# Fitting a nanobody to a helix, a loop and a strand

A protein surface that mixes small side chains with exposed backbone poses two chemical problems at once. Nonpolar patches offer little to grip, and any backbone group that a binder buries gives up its hydrogen bonds to water. Our site, on the UPF0102 protein X474_05150 from Desulfarculaceae, presents both across a helix, a proline-containing loop, a strand and the chain's tail.

Target sequence: MAGRIPQKRGTLAEKWVAAQLIKAGYTIEATNRRLGGGEIDIICLDGPVLVFLEVKSRSRNQYGLPEEAVDQHKRARLINAATAYLAQREGPVPLCRFDVAAVQMEQGRPQALRLIKDAFRPGD

Starting nanobody, 116 residues: QVQLQESGGGLVQAGGSLRLSCAASGNTSSILYSGWYRQAPGKEREFVAGIFNRGTKYADSVKGRFTISRDNAKNTVYLQMNSLKPEDTAVYYCAARLWGGSGFYWGQGTQVTVSS

Computed backbone of the complex, before any changes:
Amino acid sequence: MAGRIPQKRGTLAEKWVAAQLIKAGYTIEATNRRLGGGEIDIICLDGPVLVFLEVKSRSRNQYGLPEEAVDQHKRARLINAATAYLAQREGPVPLCRFDVAAVQMEQGRPQALRLIKDAFRPGD
Amino acid sequence: QVQLQESGGGLVQAGGSLRLSCAASGNTSSILYSGWYRQAPGKEREFVAGIFNRGTKYADSVKGRFTISRDNAKNTVYLQMNSLKPEDTAVYYCAARLWGGSGFYWGQGTQVTVSS
């Protein structure tokens, strides 16, 4: 009971990013998917490209911009989750990429989004 | 750029087994997906089986009879085909899709002929 991993809900930043993506013409396919030993924050379509999106934020008036880099341990988990998702997904295997949504939070609210497309590739 | 080379095709009696190999060279670390496709005379190329780092997919017509697997040390993907039927007769193609790439990379194909 205490050892059960609770179902994660999307953060304020993640929900806000999803809304921004919809306004920008993306299609949200899934959010907060846990599989393959990892979790994908947002899975969306940028036209024909299936995007596995990591949301990163800096909260509460911190210096500088949100950290954009995804460390190698996290990359491995994202790759595993993404490929587990693709194995279950119906239809032909689409073009795929990993993106990072860098969110600047001010006073607990999302203020700005910088989308880093193709932030990393497996084997980099 | 990756290059794919199939091998292991041939003539086999119905009910028999055959193992196809697909050796990959070039930028193999960027491979997202490897798959087997087949094309019988006068038909469209159709999906047979696919493999990712985490998970596999199979066409309904081959589930339970075919198994896709991978040997990362050899950069080789295999298709173990059991309980073969004359309907499995086709040219079998290996394909790969890279992360961030555009299309599929294809091998030259290997003929599988299943006699009744």
């Amino acid at each position: 009971m205490a050892g059960r991993i609770p179902q994660k809900r999307g953060t304020l930043a993640e929900k806000w990013v999803a809304a921004q993506l919809i306004k920008a013409g993306y299609t949200i396919e899934a959010t907060n998917r846990r599989l393959g030993g990892g979790e994908i924050d947002i899975i969306c379509l940028d036209g024909p490209v299936l995007v596995f999106l990591e949301v990163k934020s800096r909260s509460r008036n911190q210096y500088g911009l949100p950290e954009e880099a995804v460390d190698q341990h996290k990359r491995a988990r994202l790759i595993n989750a993404a490929t587990a998702y693709l194995a279950q997904r119906e239809g032909p295997v689409p073009l795929c990429r990993f993106d990072v949504a860098a969110v600047q939070m001010e006073q607990g609210r999302p203020q700005a989004l910088r989308l880093i497309k193709d932030a990393f590739r497996p084997g980099d | 750029q990756v290059q794919l080379q199939e091998s292991g095709g041939g003539l086999v009696q119905a009910g028999g087994s055959l193992r196809l190999s697909c050796a990959a060279s070039g930028n193999t670390s960027s491979i997202l997906y490897s798959g087997w496709y087949r094309q019988a005379p006068g038909k469209e190329r159709e999906f047979v089986a696919g493999i990712f780092n985490r998970g596999t997919k199979y066409a309904d017509s081959v589930k339970g009879r075919f198994t896709i697997s991978r040997d990362n040390a050899k950069n080789t993907v295999y298709l173990q085909m059991n309980s073969l039927k004359p309907e499995d007769t086709a040219v079998y193609y290996c394909a790969a899709r890279l992360w961030g790439g555009s299309g599929f990379y294809w091998g030259q194909g290997t003929q599988v002929t299943v006699s009744s």

Numbering runs sequentially along each chain, rather than following an antibody scheme. Every structure and outcome here is a model's prediction, unverified by measurement.

At the start, the binder's CDR2 lies against the target's helix around Thr83 and Ala87, while CDR1 and CDR3 meet the target near Val93 and Cys96. Each candidate mutates the running best, initially this starting design.

## Ser30Asn

The predicted affinity of Ser30Asn, set against the starting design, comes out ahead. In CDR1, serine only grazes the target's Pro122, whereas the longer asparagine rests against Arg121 in the same tail. That reach may help, though the interface also shifts: the binder's Leu32, Arg54 and Trp99 lose contacts with the target's helix. Asn30 is carried forward.

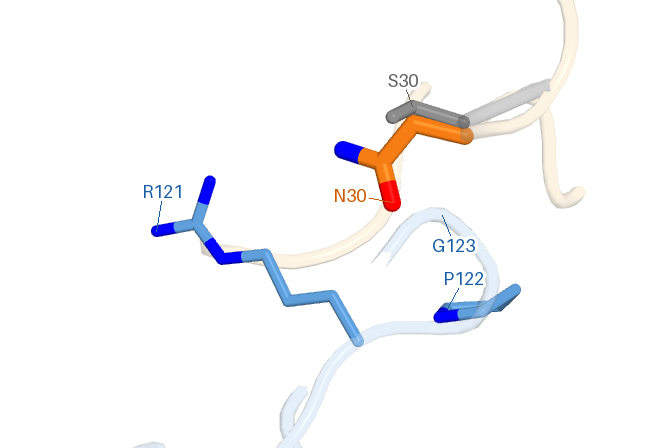
Ser30Asn beside the target's Arg121, Pro122 and Gly123, with the old side chain gray, the new one orange and target residues blue. In every panel, a dashed line is a polar contact in that particular model; the discussion ignores those that don't recur across predictions.

## Asn30Leu/Asn53Gln/Arg97Ser

This triple mutation, compared with the running best, is predicted to reduce affinity. Leu30 still touches the target's Arg121, and Gln53 in CDR2 adds a hydrogen bond to Asn80. In CDR3, however, Arg97 bonded to the backbone of the target's Val93 and Pro94 and lay along Leu95, and serine reaches none of them. The binder's Phe104 picks up some of that packing. Shortening residue 97 is a plausible cause, but it is not isolated here.

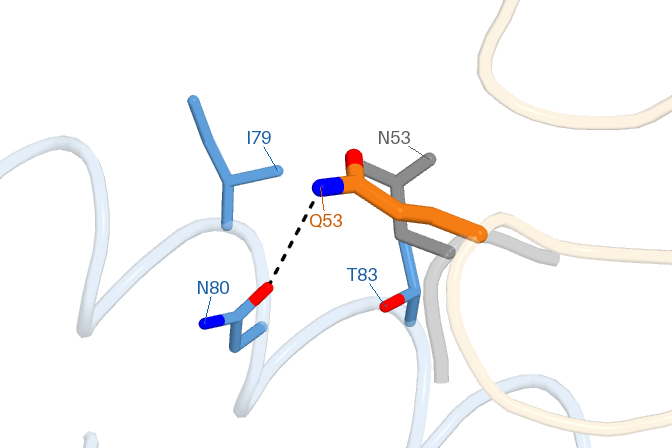
Asn53Gln with the target's Ile79, Asn80 and Thr83.

## Ser34Met

Ser34Met is expected to leave the nanobody about as able to bind as before. Neither side chain at this CDR1 position makes lasting contact with the target. A hydrogen bond appears between the binder's Asn53 and the target's Asn80, without evident benefit, and Ser34 stays.

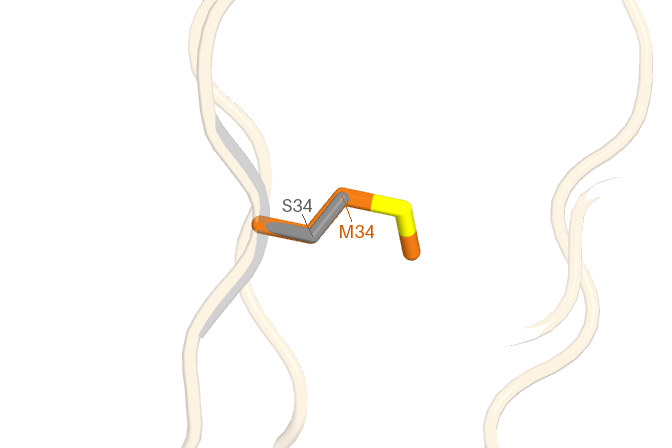
Ser34Met, with no target residue near enough to draw.

## Phe104Val

Against the target, Phe104Val performs far worse than the running best in the model. The CDR3 phenylalanine only brushes the target's Val93, and valine has no stable contact. The binder's Arg97 also loses its packing on the target's Leu95, while Leu32 and Trp99 regain helix contacts. These changes hardly explain so large a drop; perhaps the ring supports CDR3 in this design.

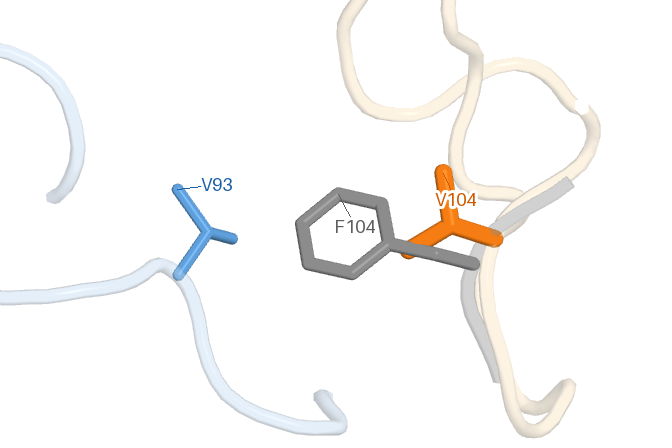
Phe104Val near the target's Val93.

## Gly55Phe/Arg97Lys/Phe104Val

The thing to know about this combination is that it strengthens the predicted interaction. Gly55 in CDR2 scarcely met the helix, but phenylalanine covers the target's Thr83, Ala84 and Ala87, whose small side chains leave room for a ring. Lys97 retains the bond to the target's Val93 backbone and the packing on Leu95, while Val104 just brushes Leu95. Nearby, the binder's Asn53 gains a bond to Thr83 as Arg54 loses helix contacts.

Since Phe104Val fared badly alone, its partners presumably compensate for it or change its surroundings. All three mutations enter the running best.

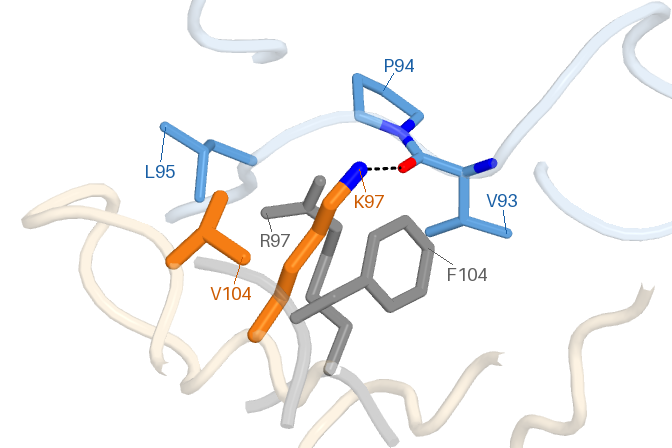
Arg97Lys and Phe104Val beside the target's Val93, Pro94 and Leu95.

## Lys57Met

The computed affinity of Lys57Met comes out far behind the running best. In CDR2, Lys57 packs on the target's Ala87 and hydrogen-bonds to the backbone of Leu86, Arg89 and Gly91, where the helix turns into the loop. Carbonyl oxygens at a helix end are natural partners for an ammonium group. Methionine has similar length but cannot donate those bonds, which probably explains why the model finds no reliable placement for this candidate.

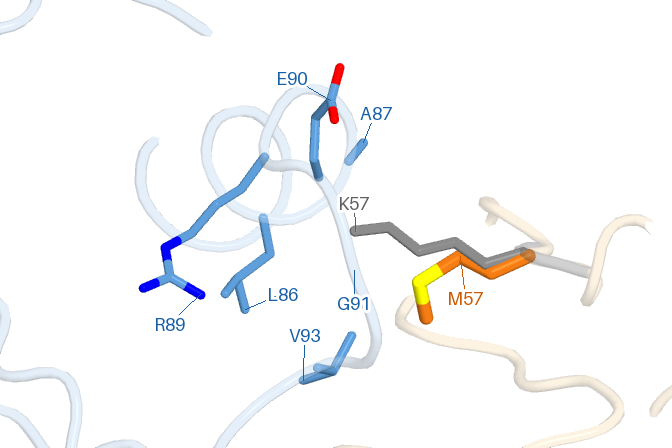
Lys57Met, laid onto the earlier design's pose, with the target's Leu86, Ala87, Arg89, Glu90, Gly91 and Val93.

## Lys97Met

Lys97Met, compared with the running best, is predicted to lower affinity. Methionine lies along the target's Val93, Pro94 and Leu95, broadening the nonpolar contact but giving up lysine's hydrogen bond to the Val93 backbone. The extra packing apparently does not repay the lost polar partner, so Lys97 remains.

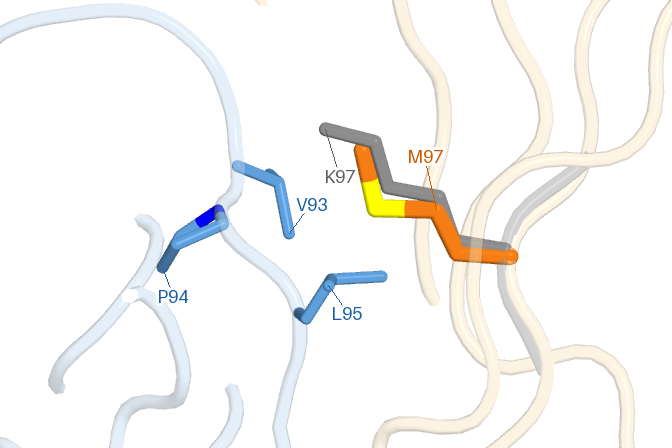
Lys97Met against the target's Val93, Pro94 and Leu95.

## Asn30Asp/Leu32Val/Gly100Ile

These mutations are thought to leave the nanobody far less able to bind, and no dependable pose emerges. Beforehand, Asn30 touched the target's Arg121, Leu32 in CDR1 packed on Val93 and Cys96, and Gly100 in CDR3 paired backbone to backbone with Cys96. Aspartate might seem a good partner for arginine, but valine shortens a packing residue and isoleucine could crowd the backbone pairing. The blame cannot be divided among them.

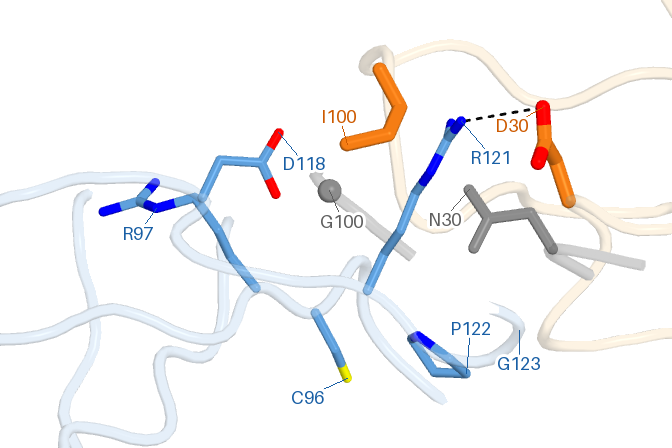
Gly100Ile and Asn30Asp with the target's Cys96, Arg97, Asp118, Arg121, Pro122 and Gly123.

## Trp99Leu

In the model, Trp99Leu performs far worse than the running best. The CDR3 tryptophan spans the target's Phe52, Thr83, Cys96, Phe98, Arg121 and Pro122, linking strands, helix and tail. With leucine, the binder has no convincing placement. Hydrophobicity alone seems insufficient at a spot that accommodates a broad, flat indole.

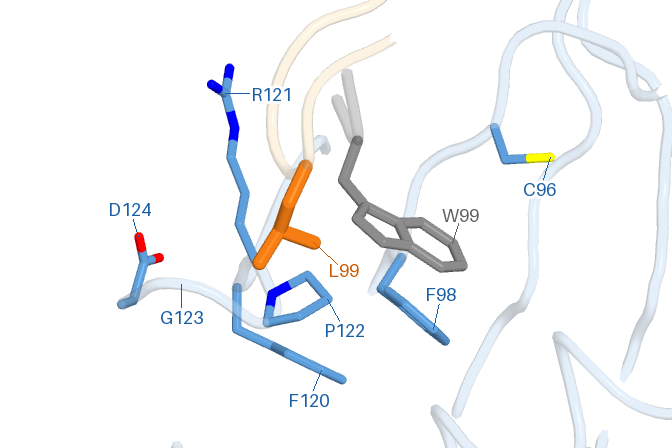
Trp99Leu, laid onto the earlier design's pose, with the target's Cys96, Phe98 and Phe120 through Asp124.

## Tyr33Phe

What matters about Tyr33Phe is that it strengthens the modelled interaction. Both CDR1 rings pack on the target's Val93, so the chemical difference is a hydroxyl with no hydrogen bond to the target. Removing it may make the ring cheaper to bury. The binder's Phe52 also regains the target's Thr83, and Asn53 bonds to Asn80. Phe33 joins the running best.

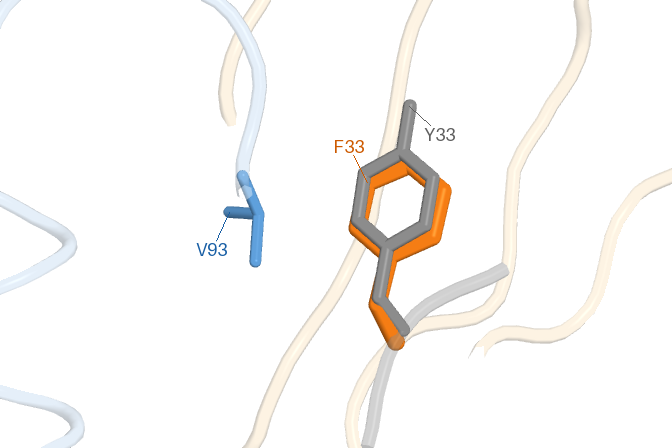
Tyr33Phe against the target's Val93.

## Thr28Ile

The predicted affinity of Thr28Ile comes out about even with the running best. Neither residue at this CDR1 position holds a contact with the target, so the added hydrophobic surface seems to have nothing to work on. Thr28 is retained.

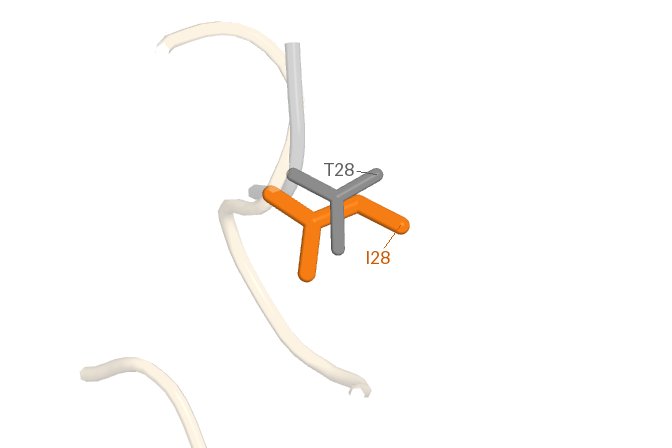
Thr28Ile, with no target residue close enough to show.

## Phe52Tyr/Phe55Tyr/Lys97Gln

Compared with the running best, this candidate is predicted to reduce affinity sharply. The binder's Tyr52 gains a bond to the target's Ala87 backbone but loses Thr83, and Tyr55 covers the same helix patch as phenylalanine. Gln97 bonds to the target's Val93 and Pro94 backbone, without lysine's charge or its packing on Leu95. The new hydrogen bonds evidently do not rescue the design. Buried hydroxyls or the changes at 97 could be responsible, though the contacts do not settle it.

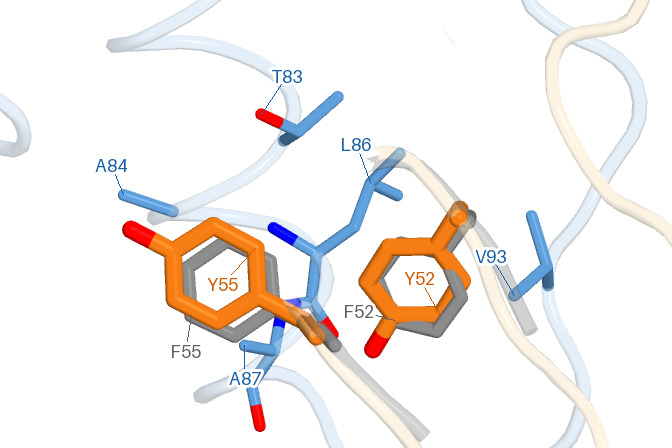
Phe52Tyr and Phe55Tyr with the target's Thr83, Ala84, Leu86, Ala87 and Val93.

## Gly101Arg

Gly101Arg is expected to leave the binder much less able to hold the target. Like its CDR3 neighbor, Gly101 pairs with the backbone of the target's Cys96. Arginine loses that pairing and brings a positive charge close to the target's Arg121. Contacts loosen elsewhere too, including the binder's Phe55 on the target's Ala87. Charge repulsion and the loss of glycine's flexibility may both contribute.

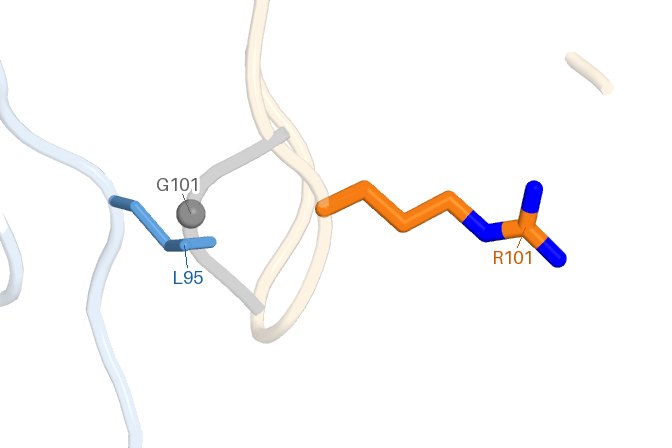
Gly101Arg near the target's Leu95, with the old binder laid onto the new pose.

## Phe55Ser

Against the target, Phe55Ser is computed to perform far worse than the running best. The ring's coverage of the target's Thr83, Ala84 and Ala87 shrinks to a glancing touch on Ala87. The binder's Asn53 loses its bonds to Asn80 and Thr83, and Trp99 slips off Thr83. This single change suggests that Phe55 both covers the helix and steadies its neighbors.

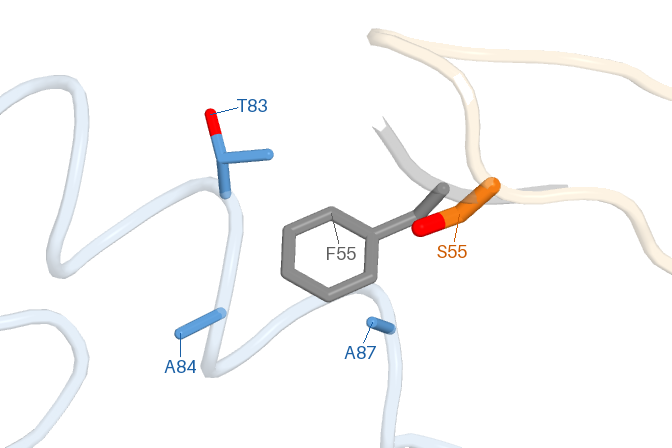
Phe55Ser over the target's Thr83, Ala84 and Ala87.

## Leu32Val/Arg54Lys/Phe55Pro

The thing to know here is that the mutations greatly weaken the predicted interaction. Leu32 packed on the target's Leu86, Val93 and Cys96, while valine only skims Leu86. Arg54 in CDR2 had just a marginal contact with Asn80, and lysine has none. Pro55 keeps only Ala87 from the helix patch, and the binder's Asn53, Lys57 and Lys97 each lose contact as well. Shrinking two packing residues together is the likeliest explanation.

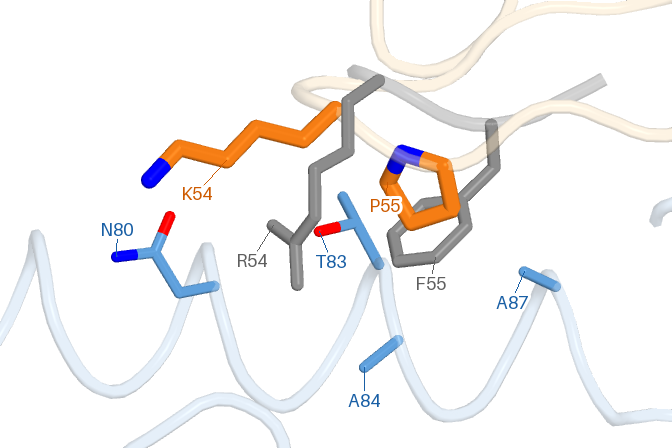
Phe55Pro and Arg54Lys with the target's Asn80, Thr83, Ala84 and Ala87.

## Phe55Val/Lys57Asn/Gly100Gln

This candidate's modelled affinity comes out far behind the running best, with no trustworthy pose. Valine replaces the ring over the target's helix, asparagine shortens and neutralizes the side chain at the helix end, and glutamine adds bulk where the binder's backbone meets the target's Cys96. Other single substitutions at 55 and 57 were already costly, so this result says little about position 100 itself.

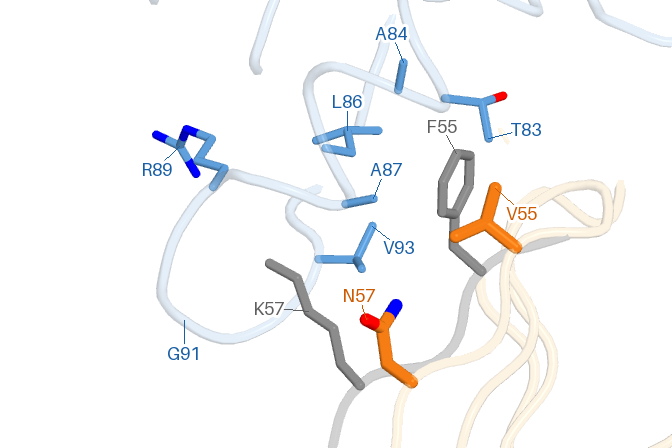
Lys57Asn and Phe55Val with the target's Thr83, Ala84, Leu86, Ala87, Arg89, Gly91 and Val93.

## Asn30Ser

Asn30Ser, compared with the running best, is predicted to roughly preserve affinity. Asparagine here packs on the target's Arg121 and bonds to the Gly123 backbone, while serine bonds to the Pro122 backbone instead. Asparagine's earlier advantage thus seems to depend on the rest of the design. Asn30 stays.

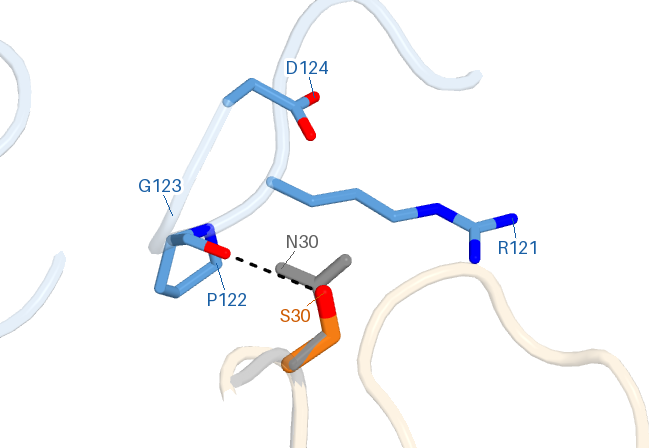
Asn30Ser beside the target's Arg121, Pro122, Gly123 and Asp124.

## What this target wants

The best design overall carries Ser30Asn/Tyr33Phe/Gly55Phe/Arg97Lys/Phe104Val. It is predicted to bind far better than the start, with a confidently modelled interface.

Final sequence: QVQLQESGGGLVQAGGSLRLSCAASGNTSNILFSGWYRQAPGKEREFVAGIFNRFTKYADSVKGRFTISRDNAKNTVYLQMNSLKPEDTAVYYCAAKLWGGSGVYWGQGTQVTVSS

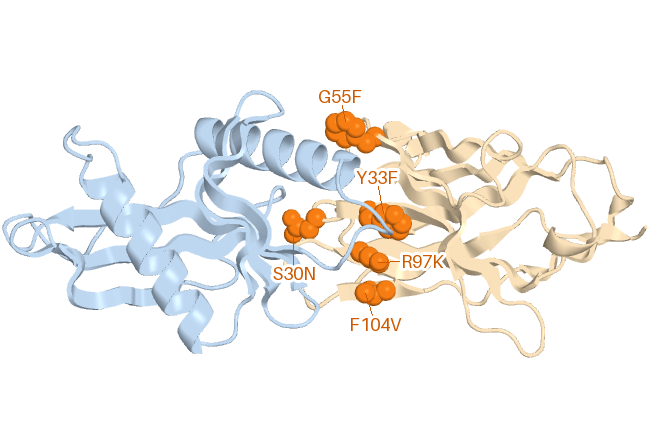
The final complex, with the target pale blue, the binder pale orange and side chains that differ from the start as orange spheres.

The predictions favor broad aromatic coverage: the binder's Trp99 between the target's strands, helix and tail, Phe55 over the small helix residues, and Phe rather than Tyr at 33 against Val93. The binder's Leu32 and Phe52 complete that packing, although neither was changed alone.

They also favor partners for the target's exposed backbone. The binder needs a long hydrogen-bond donor such as lysine at 57 for the helix end, and at 97 for Val93. Glycines at 100 and 101 suit the close approach to the target's Cys96, with the cleaner evidence at 101. Binder positions 28 and 34 tolerate the substitutions tried, 30 accepts Asn or Ser in the final setting, and 104 depends on context.

The changes to avoid, on these predictions, are shrinking the rings at 55 and 99, trading either lysine for a nonpolar side chain, and putting a bulky positive residue at 101, near the target's Arg121.